# Reading a Nanobody Interface on a CHY-Type Zinc-Finger Domain, Swap by Swap

How does one small binding surface satisfy a target site that is greasy in one place and charged in the next? That is the problem here. The target is a CHY-type domain-containing protein, from a family known for binding zinc. The site offers a helix with a small oily patch, acidic side chains along its edge, and a neighbouring area rich in tryptophan, histidine and arginine.

The binder is a nanobody, which grips mainly through three loops, CDR1 to CDR3, held on a framework. All structures and binding changes here are computed by a model that scores predicted interfaces; none is measured.

Target sequence: MSRPTVRGAVIDDQTRCRHWHGPYDVVAIKFACCGDFYPCISCHAEATEHPVRRWPISQRADPAVLCGVCGHLLTIDDYLVATSCPACSAAFNPRCSLHHHLYFELAGETGSAAPDPNAKVEM

Starting nanobody: QVQLQESGGGLVQAGGSLRLSCAASGSITYNQLLTWYRQAPGKQREWVATMVFRGVTLYASSVEGRFTLSRDNAKNTVYLQMNSLKPEDTAVYYCNLENYENDYWGQGTQVTVSS

This is the structural model for those sequences.
């Protein structure tokens, strides 16, 4: 089975895009609203005119996450707890946990992983 | 470097409205996500809303239908219109601007909703 086509402003074979192209930006997401894979929400917004819809909690068994390094598909449930690809061990961008709420409905929508602004003030 | 300044916070009665502003010292172009978070004393920081390039917006379930994001590109400013405010909306509101290389935070603006 060939891996899914990734749409958007893709710049390499590992699904890095114009918006996110660091060494660990190797994930593409299937969007609940259209079923197409994009590297990020900005790629989707540039390429489409339909409203964005997030995956409901009830649909987290869907294999909606593509590892751009090896082509493995992760379920949403597995992706939400992953720091790396379970098939090839490629590290995922650690900041991805700050962005899960853009793609998936979460129980308790906290920004607990966001930097503490008080720590920056002490610098 | 981009600096962010929130404004528009204050004291308002339940059911009232406020408009918060997040003014950036530089362009808020398509490479950036602008997010409002809020934090009440003793609680974890909570995601409120995100504006993506081209004006696509997403909202936390607790504020959807009551809060609206908009922007004025000429002023490099994003607005959070907060309607039908409740006491549980009381918090310091922070804007965050994020791209591939950078993560910028404002200092916060206090919103207090009295019953």
């Amino acid at each position: 089975m060939s891996r899914p086509t990734v749409r958007g402003a893709v710049i390499d074979d590992q699904t890095r895009c114009r918006h996110w192209h660091g060494p660990y930006d190797v994930v593409a997401i299937k969007f609940a609203c259209c079923g197409d894979f994009y590297p990020c929400i900005s790629c989707h917004a540039e390429a489409t005119e339909h409203p964005v819809r997030r995956w409901p909690i009830s649909q987290r068994a869907d294999p909606a996450v593509l590892c751009g390094v090896c082509g493995h598909l992760l379920t949403i449930d597995d992706y939400l707890v992953a720091t790396s690809c379970p098939a090839c061990s490629a590290a995922f961008n650690p900041r991805c946990s700050l962005h899960h709420h853009l793609y998936f409905e979460l129980a308790g929508e906290t920004g607990s992983a966001a930097p503490d602004p008080n720590a920056k003030v002490e610098m | 470097q981009v600096q962010l300044q929130e404004s528009g916070g204050g004291l308002v009665q339940a059911g009232g409205s406020l408009r918060l502003s997040c003014a950036a010292s530089g362009s808020i172009t398509y490479n950036q996500l602008l997010t409002w978070y809020r934090q009440a004393p003793g609680k974890q920081r909570e995601w409120v809303a995100t504006m993506v390039f081209r004006g696509v917006t997403l909202y936390a379930s607790s504020v959807e239908g009551r809060f609206t994001l908009s922007r004025d590109n000429a002023k490099n400013t994003v607005y959070l219109q907060m309607n039908s405010l409740k006491p549980e909306d009381t918090a310091v509101y922070y804007c965050n601007l994020e791209n591939y290389e950078n993560d910028y935070w404002g200092q916060g603006t206090q919103v207090t909703v009295s019953s």

Residues are numbered sequentially along each chain. Both chains have a V52 and an R54, so watch whose is meant. Each step tests two swaps on the template, the best design so far, and a pair is carried forward only if it is predicted to improve on it.

## 1. N31→S and V52→F

In CDR1, the binder's N31 grazes target R18 and H19. In CDR2, its V52 rests against I41 and S42 on the target helix. What happens when N31 becomes smaller and V52 becomes a large aromatic?

Result: The pair is predicted to be damaging, so the template stays. F52 reaches I41 and A45 but leaves S42, while S31 only brushes H19. The larger ring may fit this shallow patch less well than valine.

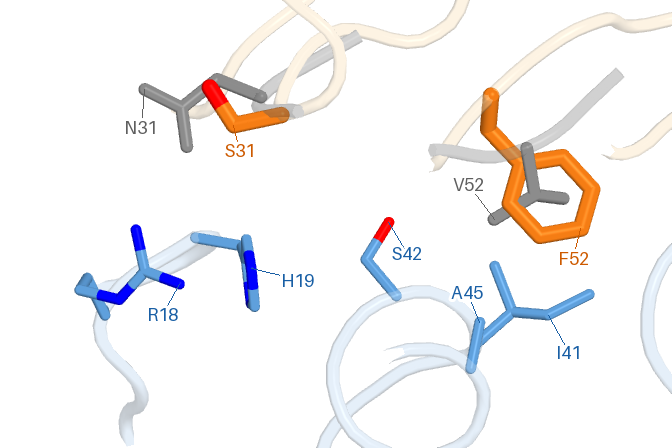
Close-up of N31→S and V52→F near target R18, H19, I41, S42 and A45, with old side chains gray, new ones orange and target residues blue. Here and below, any dashes link polar atoms that lie close in one sampled model; only those that persist from model to model count as bonds in the text.

## 2. L33→G and F53→L

L33 in CDR1 lightly touches several target residues, including W20, I41 and H99. F53 in CDR2 lies against E46. Can the binder lose the first side chain and trade the second for a leucine?

Result: The pair is predicted to be tolerated, with no real change, and the template stays. G33 makes no lasting contact, but L53 meets S42, A45 and E46. Those new contacts may offset what is lost at 33.

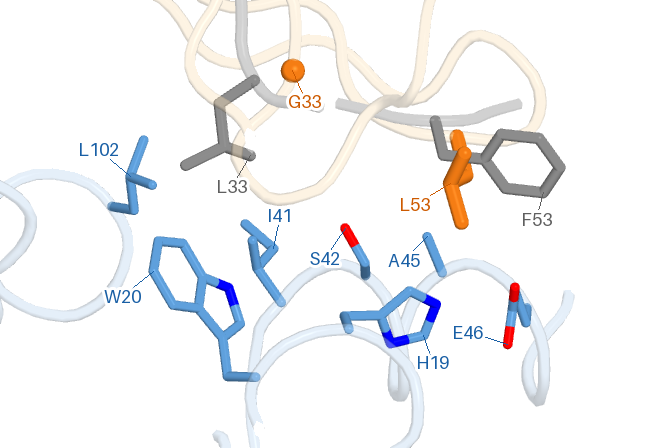
Close-up of L33→G and F53→L near target H19, W20, I41, S42, A45, E46 and L102.

## 3. Y30→K and Y100→F

In CDR1, Y30 hydrogen-bonds to target R18 and also covers H19. In CDR3, Y100 lies against W20, H21 and G22. What if the first becomes a lysine and the second loses only its hydroxyl?

Result: The modelled interaction gets stronger, and both swaps join the template. K30 has no steady partner, though neighbouring N31 now hydrogen-bonds to R18. F100 keeps all three of the tyrosine's contacts. One possible reason is that this spot rewards the ring and has little use for the hydroxyl, but the pair shares the credit.

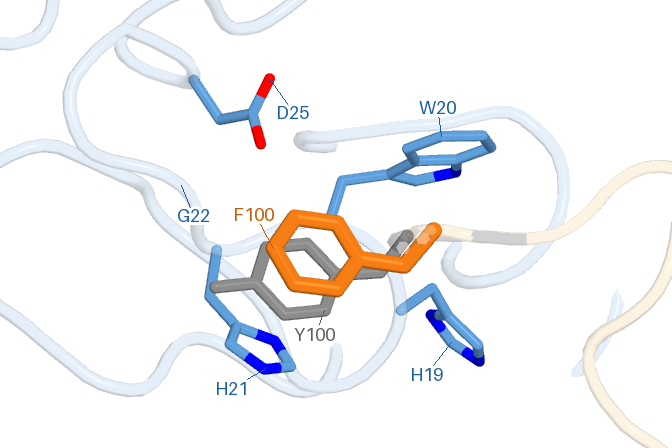
Close-up of Y100→F near target H19, W20, H21, G22 and D25.

## 4. V56→L and Y59→L

Both residues are in CDR2. V56 rests against the target's A45 and V52, and Y59 grazes the target's R54. Does more grease at 56, and less aromatic surface at 59, help?

Result: The pair is predicted to destabilize the complex, and the template is unchanged. L56 touches the target's I41 and V52 but no longer A45; L59 still just grazes R54. Leucine may be too bulky for the space valine fills.

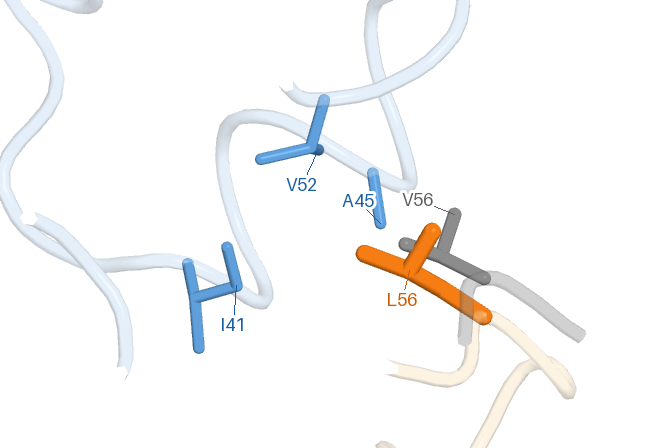
Close-up of V56→L near target I41, A45 and V52.

## 5. F53→V and N99→T

In the current template, F53 in CDR2 has no steady target contact. N99 in CDR3 skims W20. What does a smaller, greasy residue do at 53, alongside a threonine at 99?

Result: The pair is predicted to be advantageous, and both swaps are carried forward. V53 settles against S42 and E46, while T99 still skims W20. Next door, the binder's R54 gains a hydrogen bond to the backbone of E46 and a salt bridge with E49. That attraction between opposite charges is a plausible source of the gain.

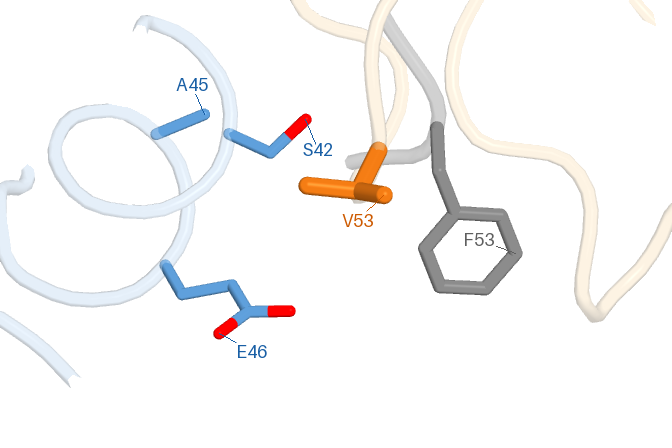
Close-up of F53→V near target S42, A45 and E46.

## 6. V52→R and Y59→E

The binder's V52 still covers I41 and S42, and Y59 grazes the target's R54. Could charged side chains serve at these two CDR2 positions?

Result: The complex is predicted to be strongly destabilized, and the template stays. The model gives no trustworthy placement for either new residue, so there are no contacts to interpret. Placing arginine's charge against an oily patch is a likely cost, but E59 may share the blame.

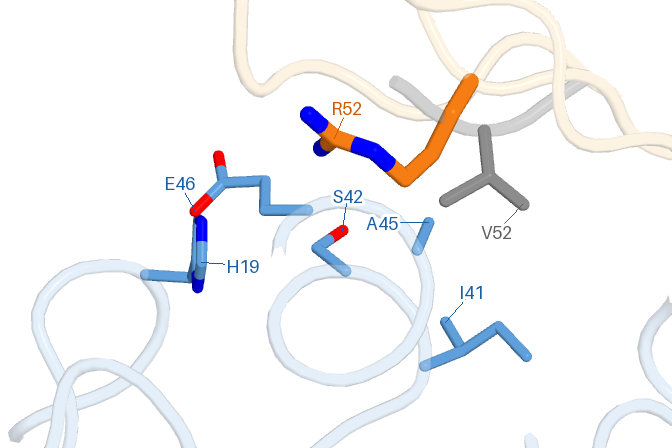
V52→R laid onto the earlier design's pose, near target H19, I41, S42, A45 and E46.

## 7. L33→Y and G55→D

L33 in CDR1 now rests on H99, while G55 in CDR2 touches nothing steadily. What would a large aromatic at 33 and an acid at 55 bring?

Result: The modelled interaction is essentially unchanged, so the template stays. Y33 hydrogen-bonds to W20 and also meets I41, H99 and L102; D55 finds no partner. Meanwhile the binder's V52 loses S42, and its R54 loses the bond to E46's backbone. Gains and losses may simply cancel.

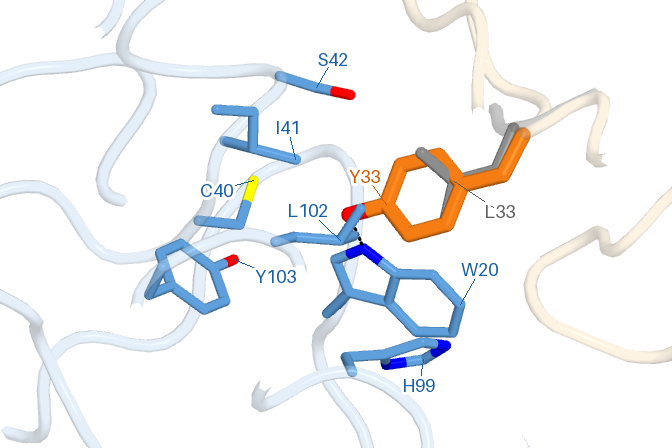
Close-up of L33→Y near target W20, C40, I41, S42, H99, L102 and Y103.

## 8. V52→I and F100→Q

The binder's V52 covers I41 and S42; F100 in CDR3 lies against W20, H21 and G22. Can V52 grow slightly while F100 turns polar?

Result: The pair is predicted to be severely damaging, and the template stays. I52 keeps I41 only. Q100 keeps W20 and hydrogen-bonds to the backbone of H21, but loses its packing against H21 and G22. A flexible polar chain probably replaces an aromatic ring poorly here.

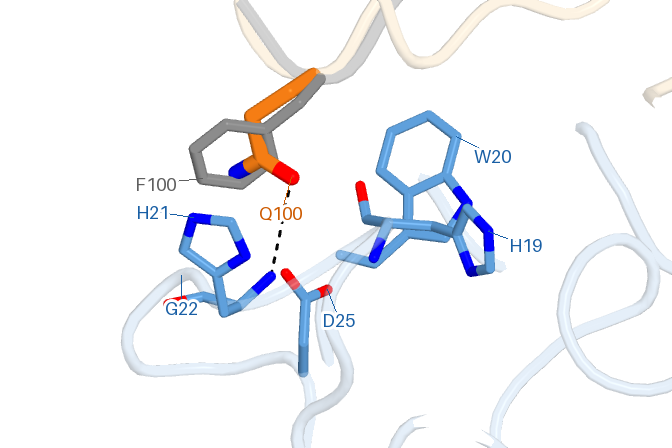
Close-up of F100→Q near target H19, W20, H21, G22 and D25.

## 9. L33→P and R54→K

L33 rests on H99. The binder's R54, in CDR2, lies against E46, forms a salt bridge with E49, and hydrogen-bonds to the backbones of A45, E46 and T48. Is another positive residue enough at 54, with a proline at 33?

Result: The modelled interaction gets weaker, and the template holds. K54 keeps the salt bridge but loses the bond to E46's backbone, and P33 only brushes S42. Lysine has fewer hydrogen-bonding groups than arginine, which may matter, though the proline could be equally responsible.

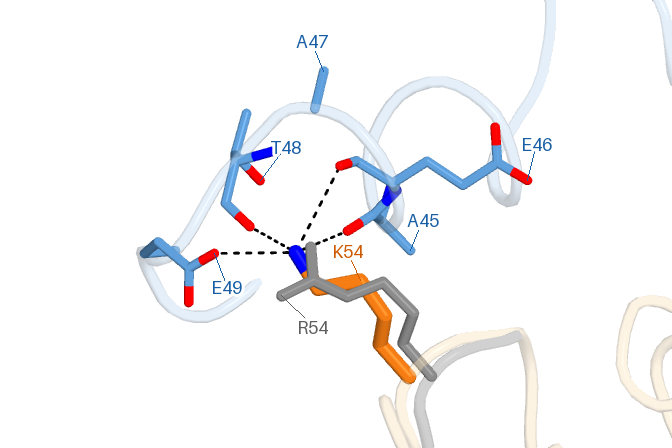
Close-up of R54→K near target A45, E46, A47, T48 and E49.

## 10. E98→D and F100→Y

In CDR3, E98 forms a salt bridge with R95, hydrogen-bonds to H99, and lies against W20 and H99. F100 contacts W20, H21 and G22. What if the acid is shortened and the hydroxyl returns at 100?

Result: The pair is predicted to be damaging, so the template stays. D98 keeps its salt bridge and hydrogen bond but not its packing. Y100 retains only W20, plus a hydrogen bond from its own backbone to R95. The shorter acid probably covers less surface.

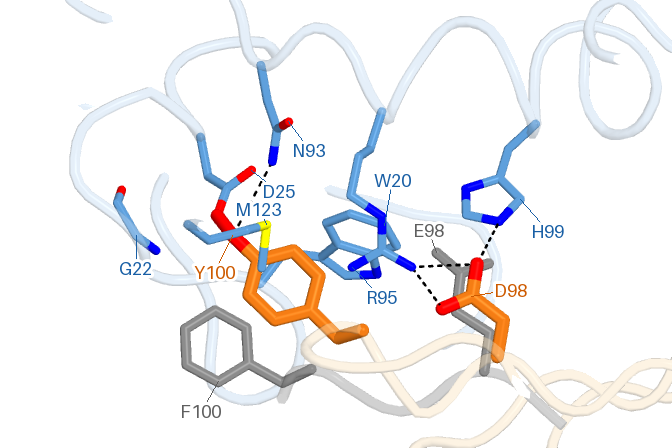
Close-up of E98→D and F100→Y near target W20, G22, D25, N93, R95, H99 and M123.

## 11. V52→Y and L58→V

The binder's V52 covers I41 and S42. L58, also in CDR2, touches the target's I41, V52, R54 and L102. What if the first grows and the second shrinks?

Result: The complex is predicted to be strongly destabilized; the template stays. Y52 meets I41 and A45, while V58 retains only the target's R54. Valine's smaller side chain likely gives up useful greasy contact.

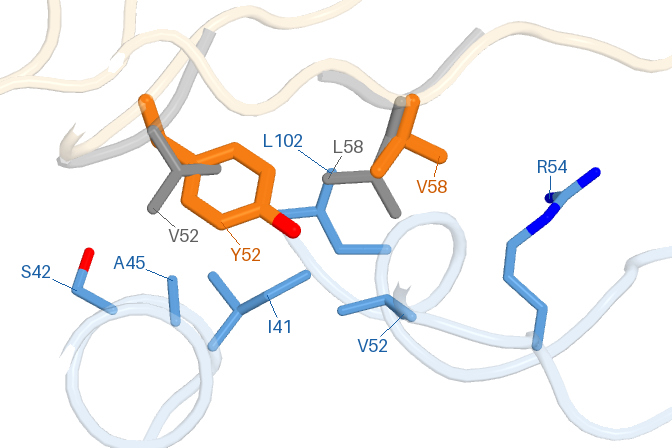
Close-up of V52→Y and L58→V near target I41, S42, A45, V52, R54 and L102.

## 12. T57→N and N102→P

T57 in CDR2 grazes the target's V52, and N102 in CDR3 has no steady contact. Are these quiet positions free to change?

Result: The pair is predicted to be damaging, and the template stays. Neither new residue holds a lasting contact. The binder's R54 loses its salt bridge with E49, which may contribute, but the contacts don't show why that happens.

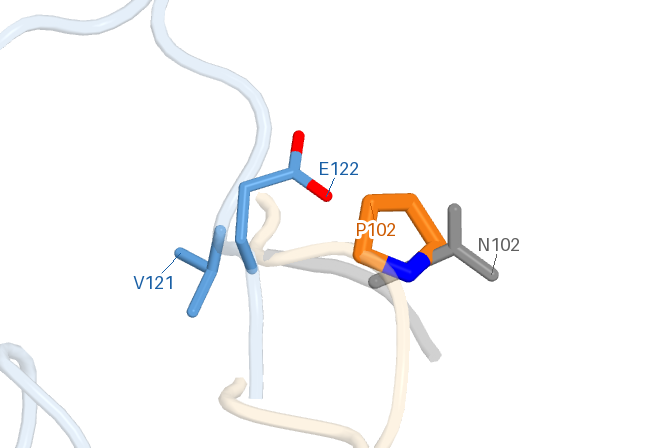
Close-up of N102→P near target V121 and E122.

## 13. R54→I and E98→K

The binder's R54 still pairs with E49 and holds three helix backbones; E98 pairs with R95. What follows if one charge is removed and the other reversed?

Result: The modelled interaction gets much weaker, so the template stays. I54 touches A45 and E46 but cannot form a salt bridge. K98 still lies on W20 and H99, now with its positive charge near R95's. Lost attraction and new repulsion are the likely reasons.

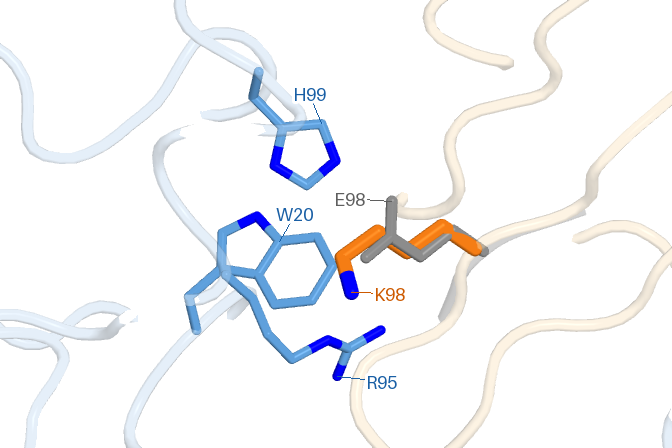
Close-up of E98→K near target W20, R95 and H99.

## 14. T50→S and L58→F

In CDR2, T50 rests against L102, and L58 touches the target's I41, V52, R54 and L102. Does trimming one and enlarging the other work?

Result: The pair is predicted to be highly damaging, and the template is kept. S50 merely skims H101 and L102. F58 keeps all but R54, yet framework W47 loses R54 and E109, and the binder's V52 loses S42. The bulkier ring may disturb its neighbours.

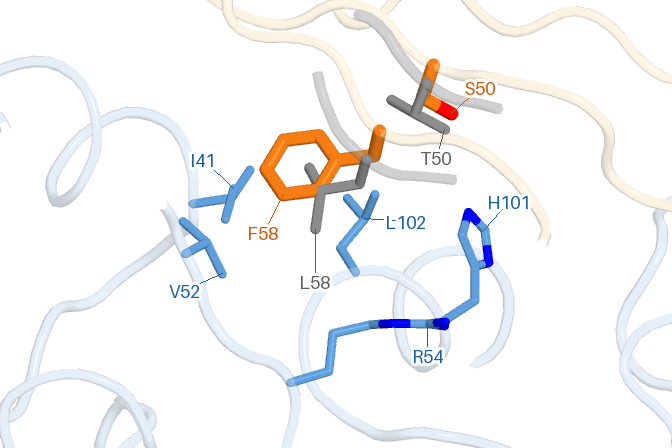
Close-up of T50→S and L58→F near target I41, V52, R54, H101 and L102.

## 15. R54→F and E98→W

The binder's R54 and E98 hold their salt bridges to E49 and R95. Can large aromatics take over from both charges?

Result: The complex is predicted to be strongly destabilized, and the template stays. F54 keeps only E46. W98 covers W20, R95 and H99, so it has contact in plenty. Ring surface probably cannot make up for two lost charge pairs.

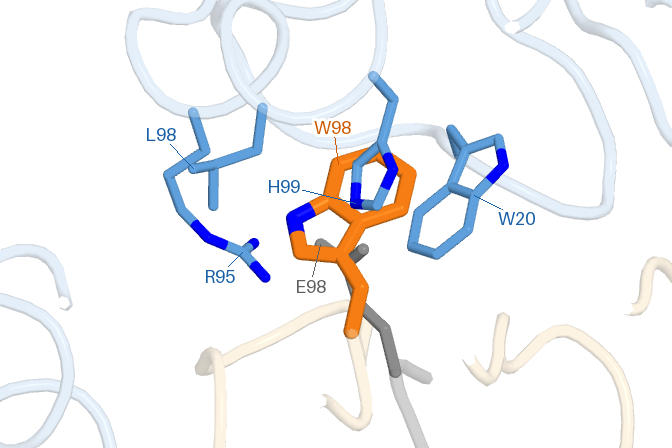
Close-up of E98→W near target W20, R95, L98 and H99.

## 16. L58→F and D103→N

L58 holds its four target contacts, and D103 in CDR3 grazes P115 and V121. What does phenylalanine do at 58 when the partner swap is a loss of charge at 103?

Result: The pair is predicted to be severely damaging, so the template stays. F58 again misses the target's R54, W47 loses E109, and the binder's V52 loses S42. N103 just skims R95 and L98. Excess bulk at 58 remains a reasonable inference.

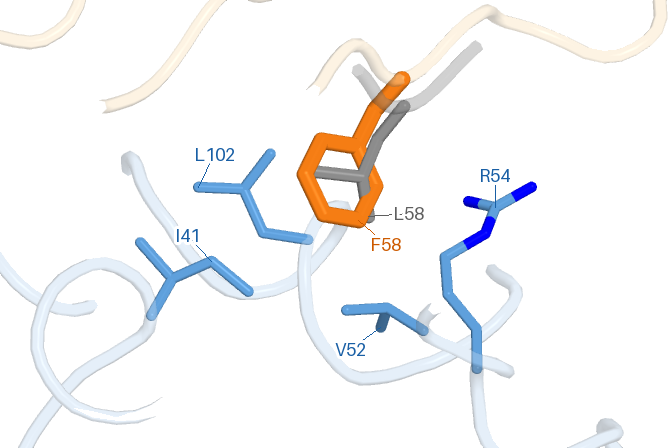
Close-up of L58→F near target I41, V52, R54 and L102.

## 17. L33→P and V56→I

L33 rests on H99, and V56 rests on A45. How do a rigid proline in CDR1 and a slightly larger residue in CDR2 fare?

Result: The modelled interaction gets much weaker, and the template stays. P33 only brushes S42. I56 touches A45 and the target's V52, but W47 loses E109 and the binder's V52 loses S42. Proline's rigidity may reshape the loop, though I56 is not cleared.

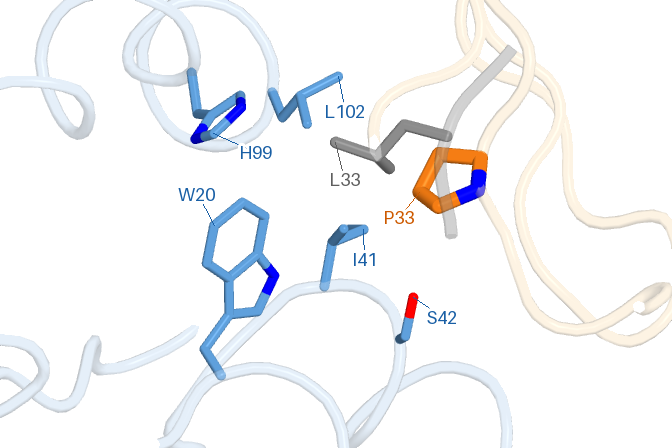
Close-up of L33→P near target W20, I41, S42, H99 and L102.

## What this target wants from a binder

The overall best is the template from step 5, carrying Y30→K, Y100→F, F53→V and N99→T. It is predicted to bind far better than the starting design, with a confidently modelled interface.

Final nanobody: QVQLQESGGGLVQAGGSLRLSCAASGSITKNQLLTWYRQAPGKQREWVATMVVRGVTLYASSVEGRFTLSRDNAKNTVYLQMNSLKPEDTAVYYCNLETFENDYWGQGTQVTVSS

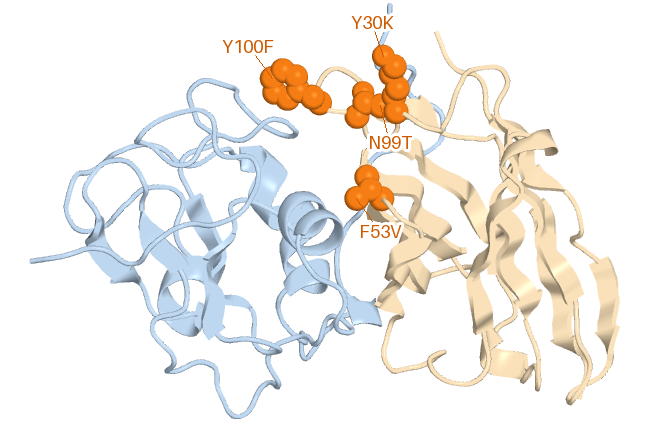
The whole final complex, with the target pale blue, the binder pale orange, and side chains that differ from the start shown as orange spheres.

Every step paired two swaps, so these lessons are leanings. Against the oily helix, the predictions favor compact, greasy side chains: valine at 52, 53 and 56, and leucine at 58. Every replacement tried at 52, 56 or 58 came in a losing pair, whether larger, smaller or charged.

At the helix's acidic edge, they favor arginine at 54, which reaches both E49 and the backbone. Lysine was in a losing pair, and uncharged replacements were in pairs that did far worse. Facing R95 and H99, they favor glutamate at 98; avoid a positive charge there, and don't expect an aromatic to substitute. Beside W20, they favor phenylalanine at 100 over tyrosine or glutamine.

Position 33 looks more forgiving: glycine and tyrosine were in neutral pairs, but proline was in two losing ones. Finally, new contacts alone are a poor guide. A hydrogen bond from W47 to H101 appeared in several losing designs and is absent from the best one.